Redesigning a minibinder against a dihydrodipicolinate synthase family protein

The target, a dihydrodipicolinate synthase family protein: MVRCPRRHRVQECSGADGLIPSLEWSLIPAVPVPFRGSTIDIGAQRGYAAWMARQPIAGVAVWAHTGRGPHLSEDQRRVVLEEWRAALPGKAIVAGANGPTLARDAKRSGADALLAFPRRDNPVVYHAELSEQLPVIAFYLYEAAGGVSYDDATLHAILALPGVIGIKVATLDSVMTFQRIATAMREHPDKLLITGEDRFLGYSLLMGARAALIGMGSALTDLQAQLLSAKANGDDRAFSRLSAQVDAFSQATFTEPIEGYVRRMLWALAADGVIPDDACDDPWGPALPASERETVRRAVREARR

The starting binder, 64 residues long: SKKEELIDILLSALENGDDPDDLFKFFVSYFFDGDPEFIKKFKKSGSRLLMLYQLLLRIVQEDD

A model of the two together, with the target as the first chain:
């Protein structure tokens, strides 16, 4: 109970020791970038950031897959992070990084931590190098999405690094893998287990996750933050109800083609009036049937009933 | 209520990692009257714990 009220106070969380308590039991949305065609809609970006600043979040993750970090130009990445930094002065900015260049850029632009994209080659050295710039959240991602199935020895070696403050885990429906990693985290009680499970958010909290860093959190943000709070407070009735509401939303947004989820999240934001209807392009995502837009709109309405 | 008691039992069992086959037998016999379609899906599932979690969500959504 004691830790929930302070998750909105990142200013006191400079350095790894302060950052972990501010993130515990909190939601960190991985935020998309509103585009018109191939151009960032800066007005929509600013409106979205202002809206998110009023949500019960500990911070946001920029330059993640949801935010198309590897696809953005250097200038686009800088603009995105700077807009979020300006909107969230007291909250965490976590930046996706796949190497030292992005890590240095993230630090220069005001990020507080890195989300380390999975790396097959020399993963322990890679995480140590990133941690020279900022505290690192490791990332266990299922292989079909471009992840790496770190073996136990590698996982423990990454988690033993002083600059690694926790791990984001996304295993999709491989719940036995999630349980194995949660069990391994017991040897690292000072590190934060962060769920990346959009489709199974409530389940991952039952399995021991103590924070969420998810693309689905970029819309209907308050409901998902309330789900984490309900779990933290032992409010089983609210937890169960919110789990069902969030699950229904996840079925509409995180469905095949899975890569369509970025556009679907933008459509969800538009459905809530957070961004304009015509700022929902995703230049790197698949085309989706126009009928899915109405499906997403209905899912937003239903999730709030 | 009975619904609330079932929810509490299922949450506790999921968190404690109780044997999913025992939980499945209990819920199918008591709540779903041995629904053969649900039994078939459970036996085919590679993740019986996730199937039980989804059962929890269905119970939560049902009208009293």
């Amino acid at each position: 109970m004691v830790r929930c009220p302070r998750r909105h106070r990142v200013q006191e969380c400079s350095g790894a020791d302060g950052l972990i308590p501010s993130l515990e039991w909190s939601l960190i949305p991985a935020v998309p970038v509103p585009f018109r065609g191939s151009t960032i809609d800066i007005g929509a970006q600013r409106g979205y950031a202002a809206w998110m600043a009023r949500q019960p979040i500990a911070g946001v993750a920029v330059w993640a897959h949801t935010g198309r970090g590897p696809h953005l130009s250097e200038d686009q990445r800088r603009v995105v992070l700077e807009e979020w930094r300006a909107a969230l002065p007291g909250k965490a900015i976590v930046a996706g990084a796949n190497g030292p260049t992005l890590a240095r850029d993230a630090k220069r632009s005001g990020a507080d931590a890195l989300l380390a994209f999975p790396r097959r080659d020399n993963p322990v050295v890679y995480h140590a190098e990133l941690s020279e710039q900022l505290p690192v959240i490791a990332f266990y991602l299922y292989e079909a999405a471009g992840g790496v199935s770190y073996d136990d020895a590698t996982l423990h070696a990454i988690l033993a690094l002083p600059g690694v403050i926790g791990i984001k885990v996304a295993t999709l429906d491989s719940v036995m893998t999630f349980q194995r990693i949660a069990t391994a985290m017991r040897e690292h009680p000072d590190k934060l287990l962060i769920t990346g499970e959009d489709r199974f958010l409530g389940y991952s909290l039952l399995m021991g996750a103590r924070a969420a860093l998810i693309g689905m959190g970029s819309a209907l943000t308050d409901l998902q933050a309330q789900l984490l709070s309900a779990k933290a407070n032992g409010d089983d009735r609210a937890f169960s109800r919110l789990s069902a509401q969030v699950d229904a939303f996840s079925q509409a947004t995180f469905t095949e083609p899975i890569e369509g989820y970025v556009r679907r999240m933008l459509w969800a934001l538009a459905a809530d009036g957070v961004i304009p209807d015509d700022a929902c392009d995703d230049p790197w995502g698949p085309a989706l049937p126009a009928s899915e837009r109405e499906t997403v709109r209905r899912a937003v309405r239903e999730a709030r009933r | 209520s009975k619904k609330e008691e079932l929810i509490d039992i299922l949450l506790s069992a999921l968190e404690n990692g109780d044997d999913p086959d025992d939980l499945f037998k209990f819920f199918v016999s008591y709540f779903f009257d041995g629904d053969p379609e649900f039994i078939k899906k459970f036996k085919k599932s590679g993740s019986r714990l996730l199937m039980l979690y989804q059962l929890l969500l269905r119970i939560v959504q049902e009208d009293d």

The target site is mostly helical. It offers hydrophobic side chains, including V175, F200, Y203, L206 and F239, alongside the small residues S240, S243 and A244 and the charged K231, D236, R237 and D247. The binder faces it with helices 1 and 4. Below, residues numbered up to 64 are the binder's, and those with three-digit numbers are the target's.

All structures and binding effects described here are inferred by computation, not observed. Each step modifies the running best, initially the starting binder, and its substitutions are kept only if the prediction improves.

1. What do L11A, E15K and L50R do together? Result: The variant is predicted to bind much worse, and has no reliable pose. In the starting binder, L11 on helix 1 rests against target L206, D236 and F239, E15 forms a salt bridge with K231, and L50 on helix 4 covers D173, V175, F200 and Y203. Lost hydrophobic packing and a lysine facing another lysine could both contribute.

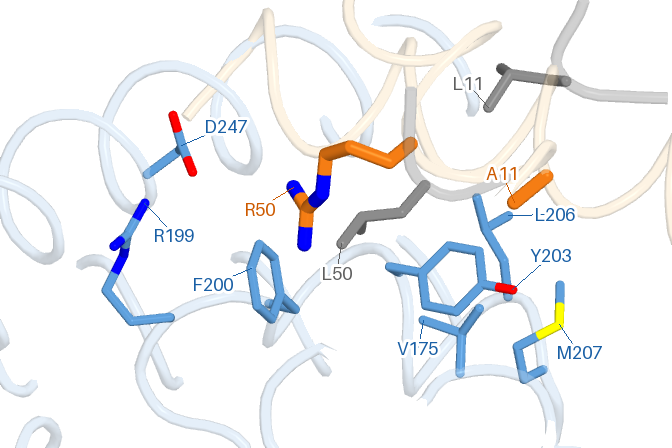
L50R and L11A on the starting pose near target F200, Y203 and L206, with old side chains gray, new ones orange and target residues blue. Throughout, dashed lines are the polar contacts of just the one model drawn; a bond that most other predictions lack is treated as absent in the text.

2. How does helix 4 respond to L50K, L57T and Q61I? Result: The modelled interface deteriorates sharply. Beforehand, L57 lies against target S243, A244 and D247, and Q61 against A244. The new contacts are uncertain, but putting a charge in the largely hydrophobic surroundings of L50 is a plausible cost.

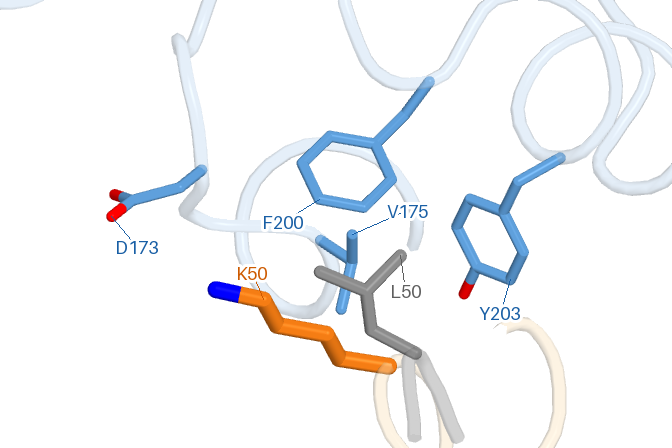
L50K beside target D173, V175, F200 and Y203.

3. What follows from D8E and L11V on helix 1? Result: This design is predicted to bind worse. D8 has a salt bridge with target R237, whereas E8 only grazes D236. V11 keeps D236 but loses L206 and F239, and binder L50 loses target Y203. Valine may be too short here, though the missing salt bridge could also matter.

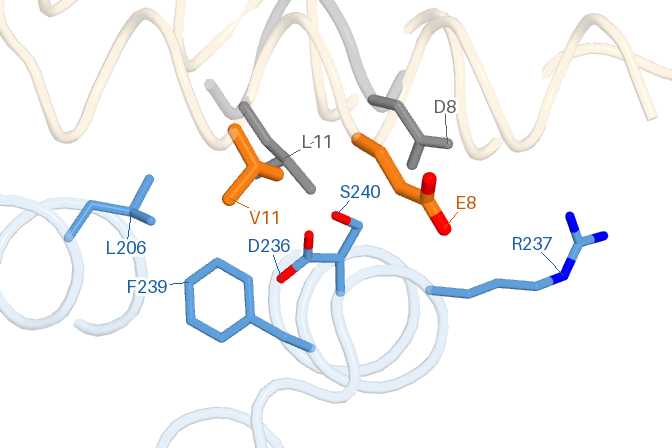
L11V and D8E with target L206, D236, R237 and F239.

4. What is the effect of E4D and L14I, also on helix 1? Result: Predicted binding is essentially unchanged, so the starting binder remains the running best. The shorter acid at position 4 still pairs with target R237, and isoleucine meets L206 as leucine does.

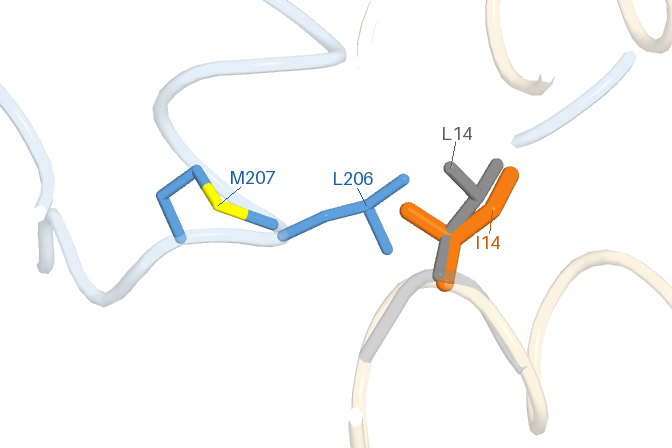
L14I next to target L206 and M207.

5. How do L14M, L49F and V60N fare? Result: The modelled interface deteriorates greatly, and the binder cannot be placed with confidence. In the running best, L14 contacts target L206, while L49 and V60 on helix 4 contact Y203 and S240 respectively. A more flexible, a bulkier and a more polar side chain arrive together, so their effects cannot be separated.

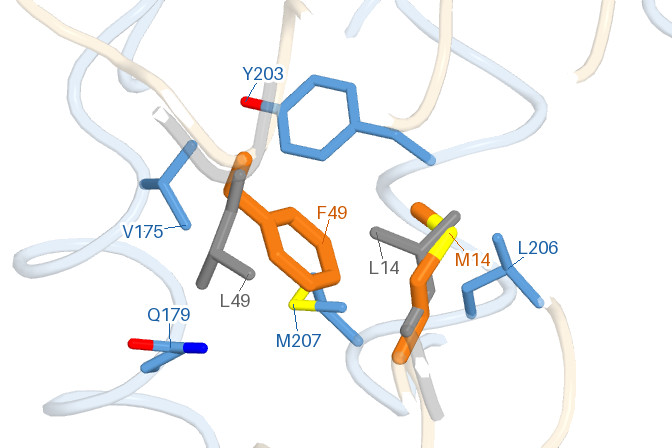
L49F and L14M near target Q179, Y203 and L206.

6. What happens with E4D, K25D and S47N? Result: The variant is predicted to bind better and becomes the running best. Loop residue S47 only brushes target D173 and V175, but N47 hydrogen-bonds to the D173 backbone. D4 keeps the R237 salt bridge, position 25 on helix 2 has no stable target contact either way, and E15 loses its packing against L206. The longer reach of asparagine may explain the gain, although it is not tested alone.

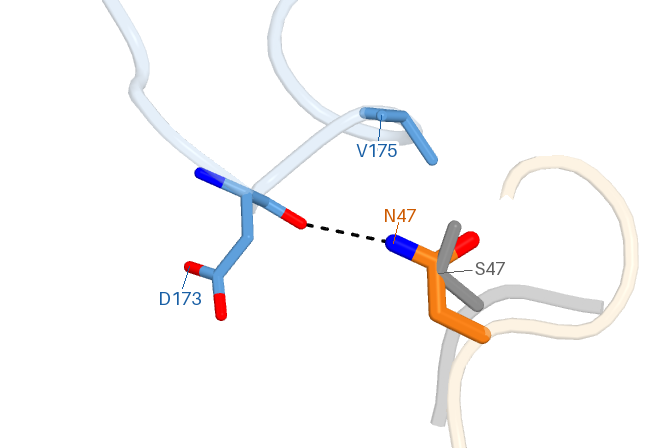
S47N beside target D173 and V175.

7. What comes of L50P and V60F? Result: The design is predicted to bind far worse, with no dependable pose. L50 lies against target V175 and F200 in the running best, and V60 against S240. Proline lacks a backbone NH and may disturb helix 4, while phenylalanine may crowd the space valine occupies.

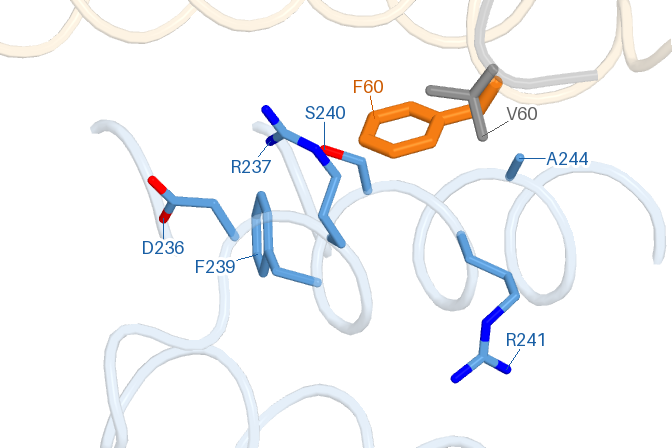
V60F on the earlier design's pose, near target S240, R241 and A244.

8. How do G17R and L50Y affect the binder? Result: The modelled interface improves, and both substitutions are carried forward. Where loop residue G17 scarcely meets target Q179, R17 hydrogen-bonds to T183 and the M207 backbone, despite the nearby positive charge of R186. Y50 retains V175 and F200 and adds Y203. Binder N47 trades its D173 bond for packing against M176. Both new polar contacts and a broader aromatic surface plausibly help.

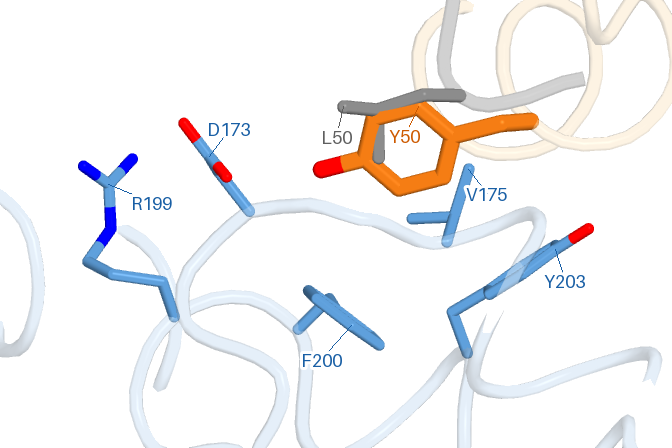
L50Y with target V175, F200 and Y203.

9. What about D8S, L14I and L57I? Result: This combination is predicted to bind better, making it the running best. S8 gives up the salt bridge to target R237 but hydrogen-bonds to D236, probably relieving repulsion between two acids. I14 touches Y203 as well as L206, and I57 keeps S243 and A244 while leaving D247. On helix 4, Y53 switches its hydrogen bond from the Y203 backbone to D247, and Q61 loses A244. Better partners for the two target aspartates may underlie the gain.

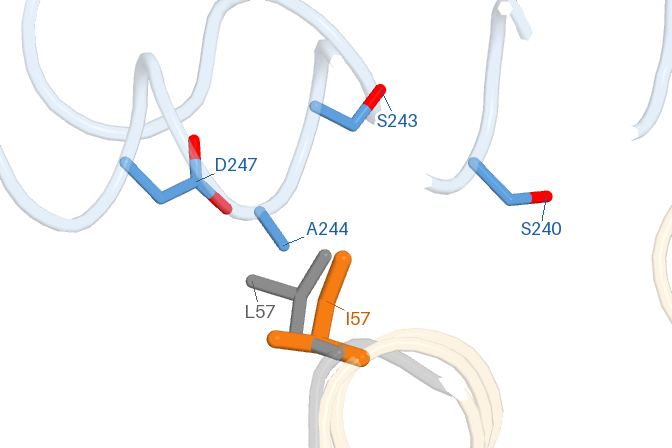
L57I near target S243, A244 and D247.

10. What do D4E and R17Q change? Result: The modelled interface deteriorates. E4 preserves the salt bridge with target R237, but Q17 only skims R186 and M207, losing arginine's hydrogen bonds. Binder Y53 also loses its D247 bond, although L49 gains packing against Y203. Glutamine's shorter reach is the likelier cause.

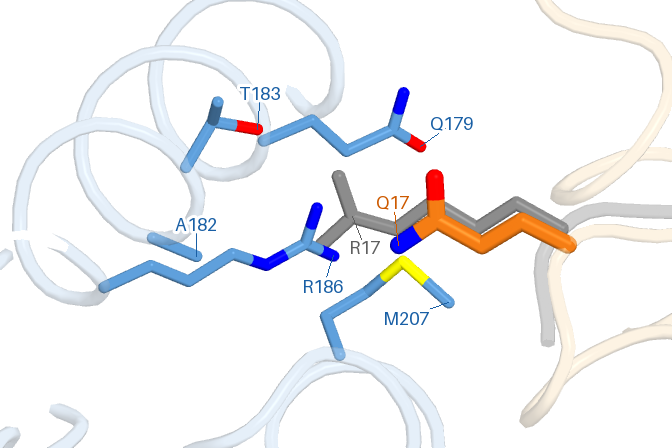
R17Q beside target T183, R186 and M207.

11. How does the binder take G46V and L49A? Result: It is predicted to bind worse. Loop position 46 loses its faint contact with target M176, while A49 settles against Y203, which L49 hardly touches in the running best. R17 gains Q179 and V60 gains A244, but R17 loses its M207 bond and Y53 switches from D247 back to the Y203 backbone. These scattered changes suggest a less favorable seating of the binder.

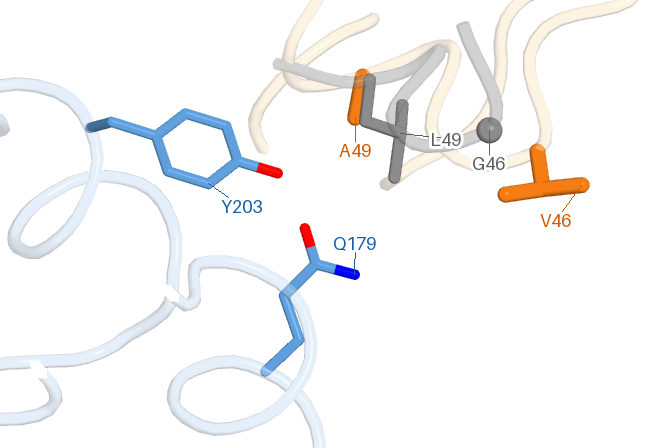
L49A and G46V with target Q179 and Y203.

12. Where do L11Y and L49I lead? Result: The modelled interface deteriorates. Y11 keeps leucine's target partners L206, D236 and F239, and I49 packs against Y203. Binder L56 and Q61 gain contacts with S240 and A244 respectively, while S8 loses its packing against D236. The contacts do not clearly explain the decline.

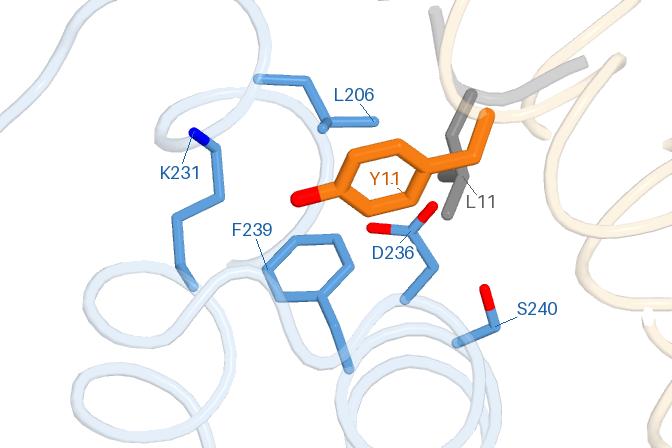
L11Y near target L206, D236 and F239.

13. What happens when helix 1 receives D4V, I14V and E15Y? Result: The variant is predicted to bind much worse, and its placement is uncertain. In the running best, D4 pairs with target R237, E15 pairs with R210 and K231, and I14 touches Y203 and L206. Removing both acids forfeits those salt bridges, and the smaller valine may weaken packing too.

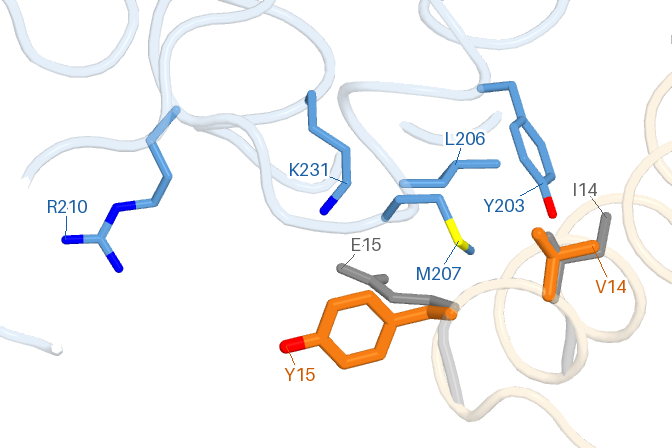
I14V and E15Y beside target Y203, L206, R210 and K231.

14. What is the outcome of E15Q, Y50M and Y53V? Result: The modelled interface deteriorates severely, leaving no trustworthy pose. Before the change, Y50 covers target V175, F200 and Y203, while Y53 lies against G202, Y203 and L206 and bonds to D247. Losing both rings along with the charge of E15 probably removes too much support.

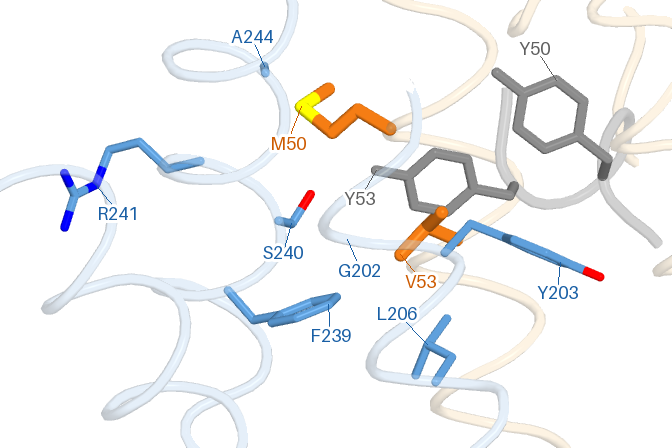
Y53V and Y50M with target G202, Y203 and L206.

15. How do L11I and S45I perform? Result: The design is predicted to bind better and takes over as the running best. I11 keeps target D236 and F239 but releases L206, and loop position 45 has no lasting target contact before or after. Binder I7 now meets D236 and L56 meets S240, while Y50 loses F200. A subtle repacking of both helices may be responsible, but neither substitution can be credited alone.

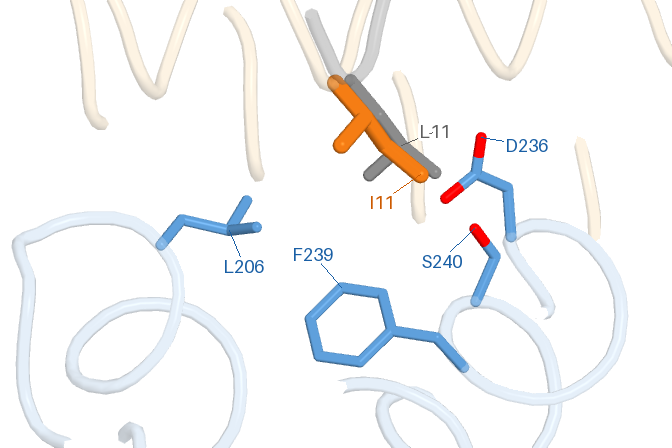
L11I near target L206, D236, F239 and S240.

16. What do S8K, I14M and L56S bring? Result: This variant is predicted to bind far worse. K8 loses serine's hydrogen bond and packing with target D236, and S56 on helix 4 hardly reaches S240, which leucine rests against. M14 still contacts L206. The losses at positions 8 and 56 are the likelier causes; lysine forms no salt bridge despite the nearby acid.

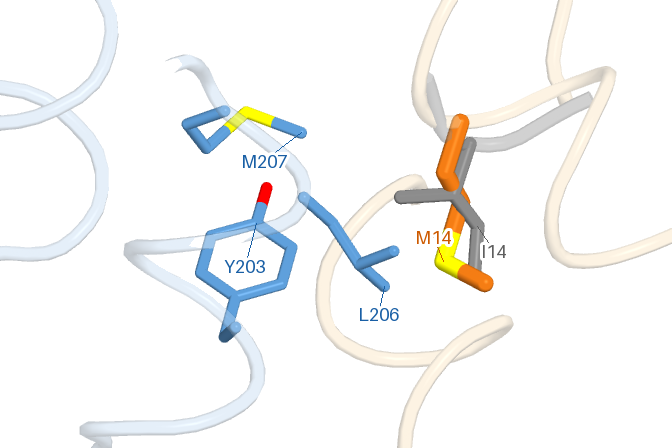
I14M beside target Y203, L206 and M207.

The best design overall comes from step 15. It carries E4D, D8S, L11I, L14I, G17R, K25D, S45I, S47N, L50Y and L57I, has a confidently modelled interface, and is predicted to bind far better than the starting binder.

Its sequence: SKKDELISILISAIENRDDPDDLFDFFVSYFFDGDPEFIKKFKKIGNRLYMLYQLLIRIVQEDD

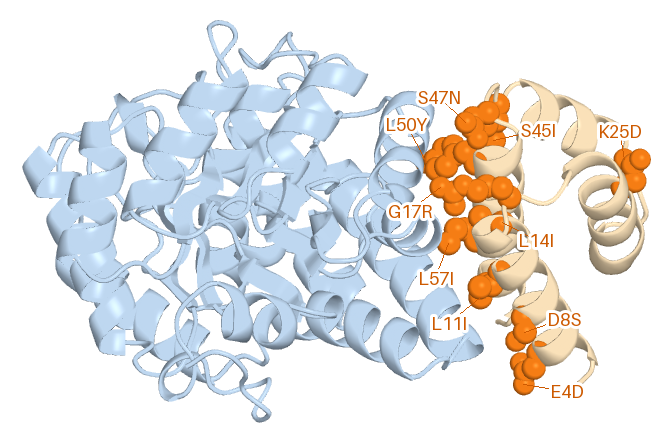
The final complex, with the target pale blue, the binder pale orange and side chains that differ from the start as orange spheres.

What does this target want from a binder? Because substitutions come in groups, preferences at single positions remain inferences. The predictions favor a hydrophobic center, with tyrosines at binder positions 50 and 53 around target Y203 and the latter also bonding to D247. Medium aliphatic side chains extend it: I11 against target F239, I14 against L206, L49 against Y203, and L56, I57 and V60 along the stretch from S240 to A244.

Around that center, the predictions favor matched polar partners: acids at binder positions 4 and 15 for target R237 and K231, serine at 8 for D236, arginine at 17 for T183 and the M207 backbone, and asparagine at 47, which bonds to Q179 in the final design. They disfavor combinations that put a positive charge or proline at 50, remove the two tyrosines or the two acids, place alanine, valine or tyrosine at 11, or make 56, 57 or 60 polar.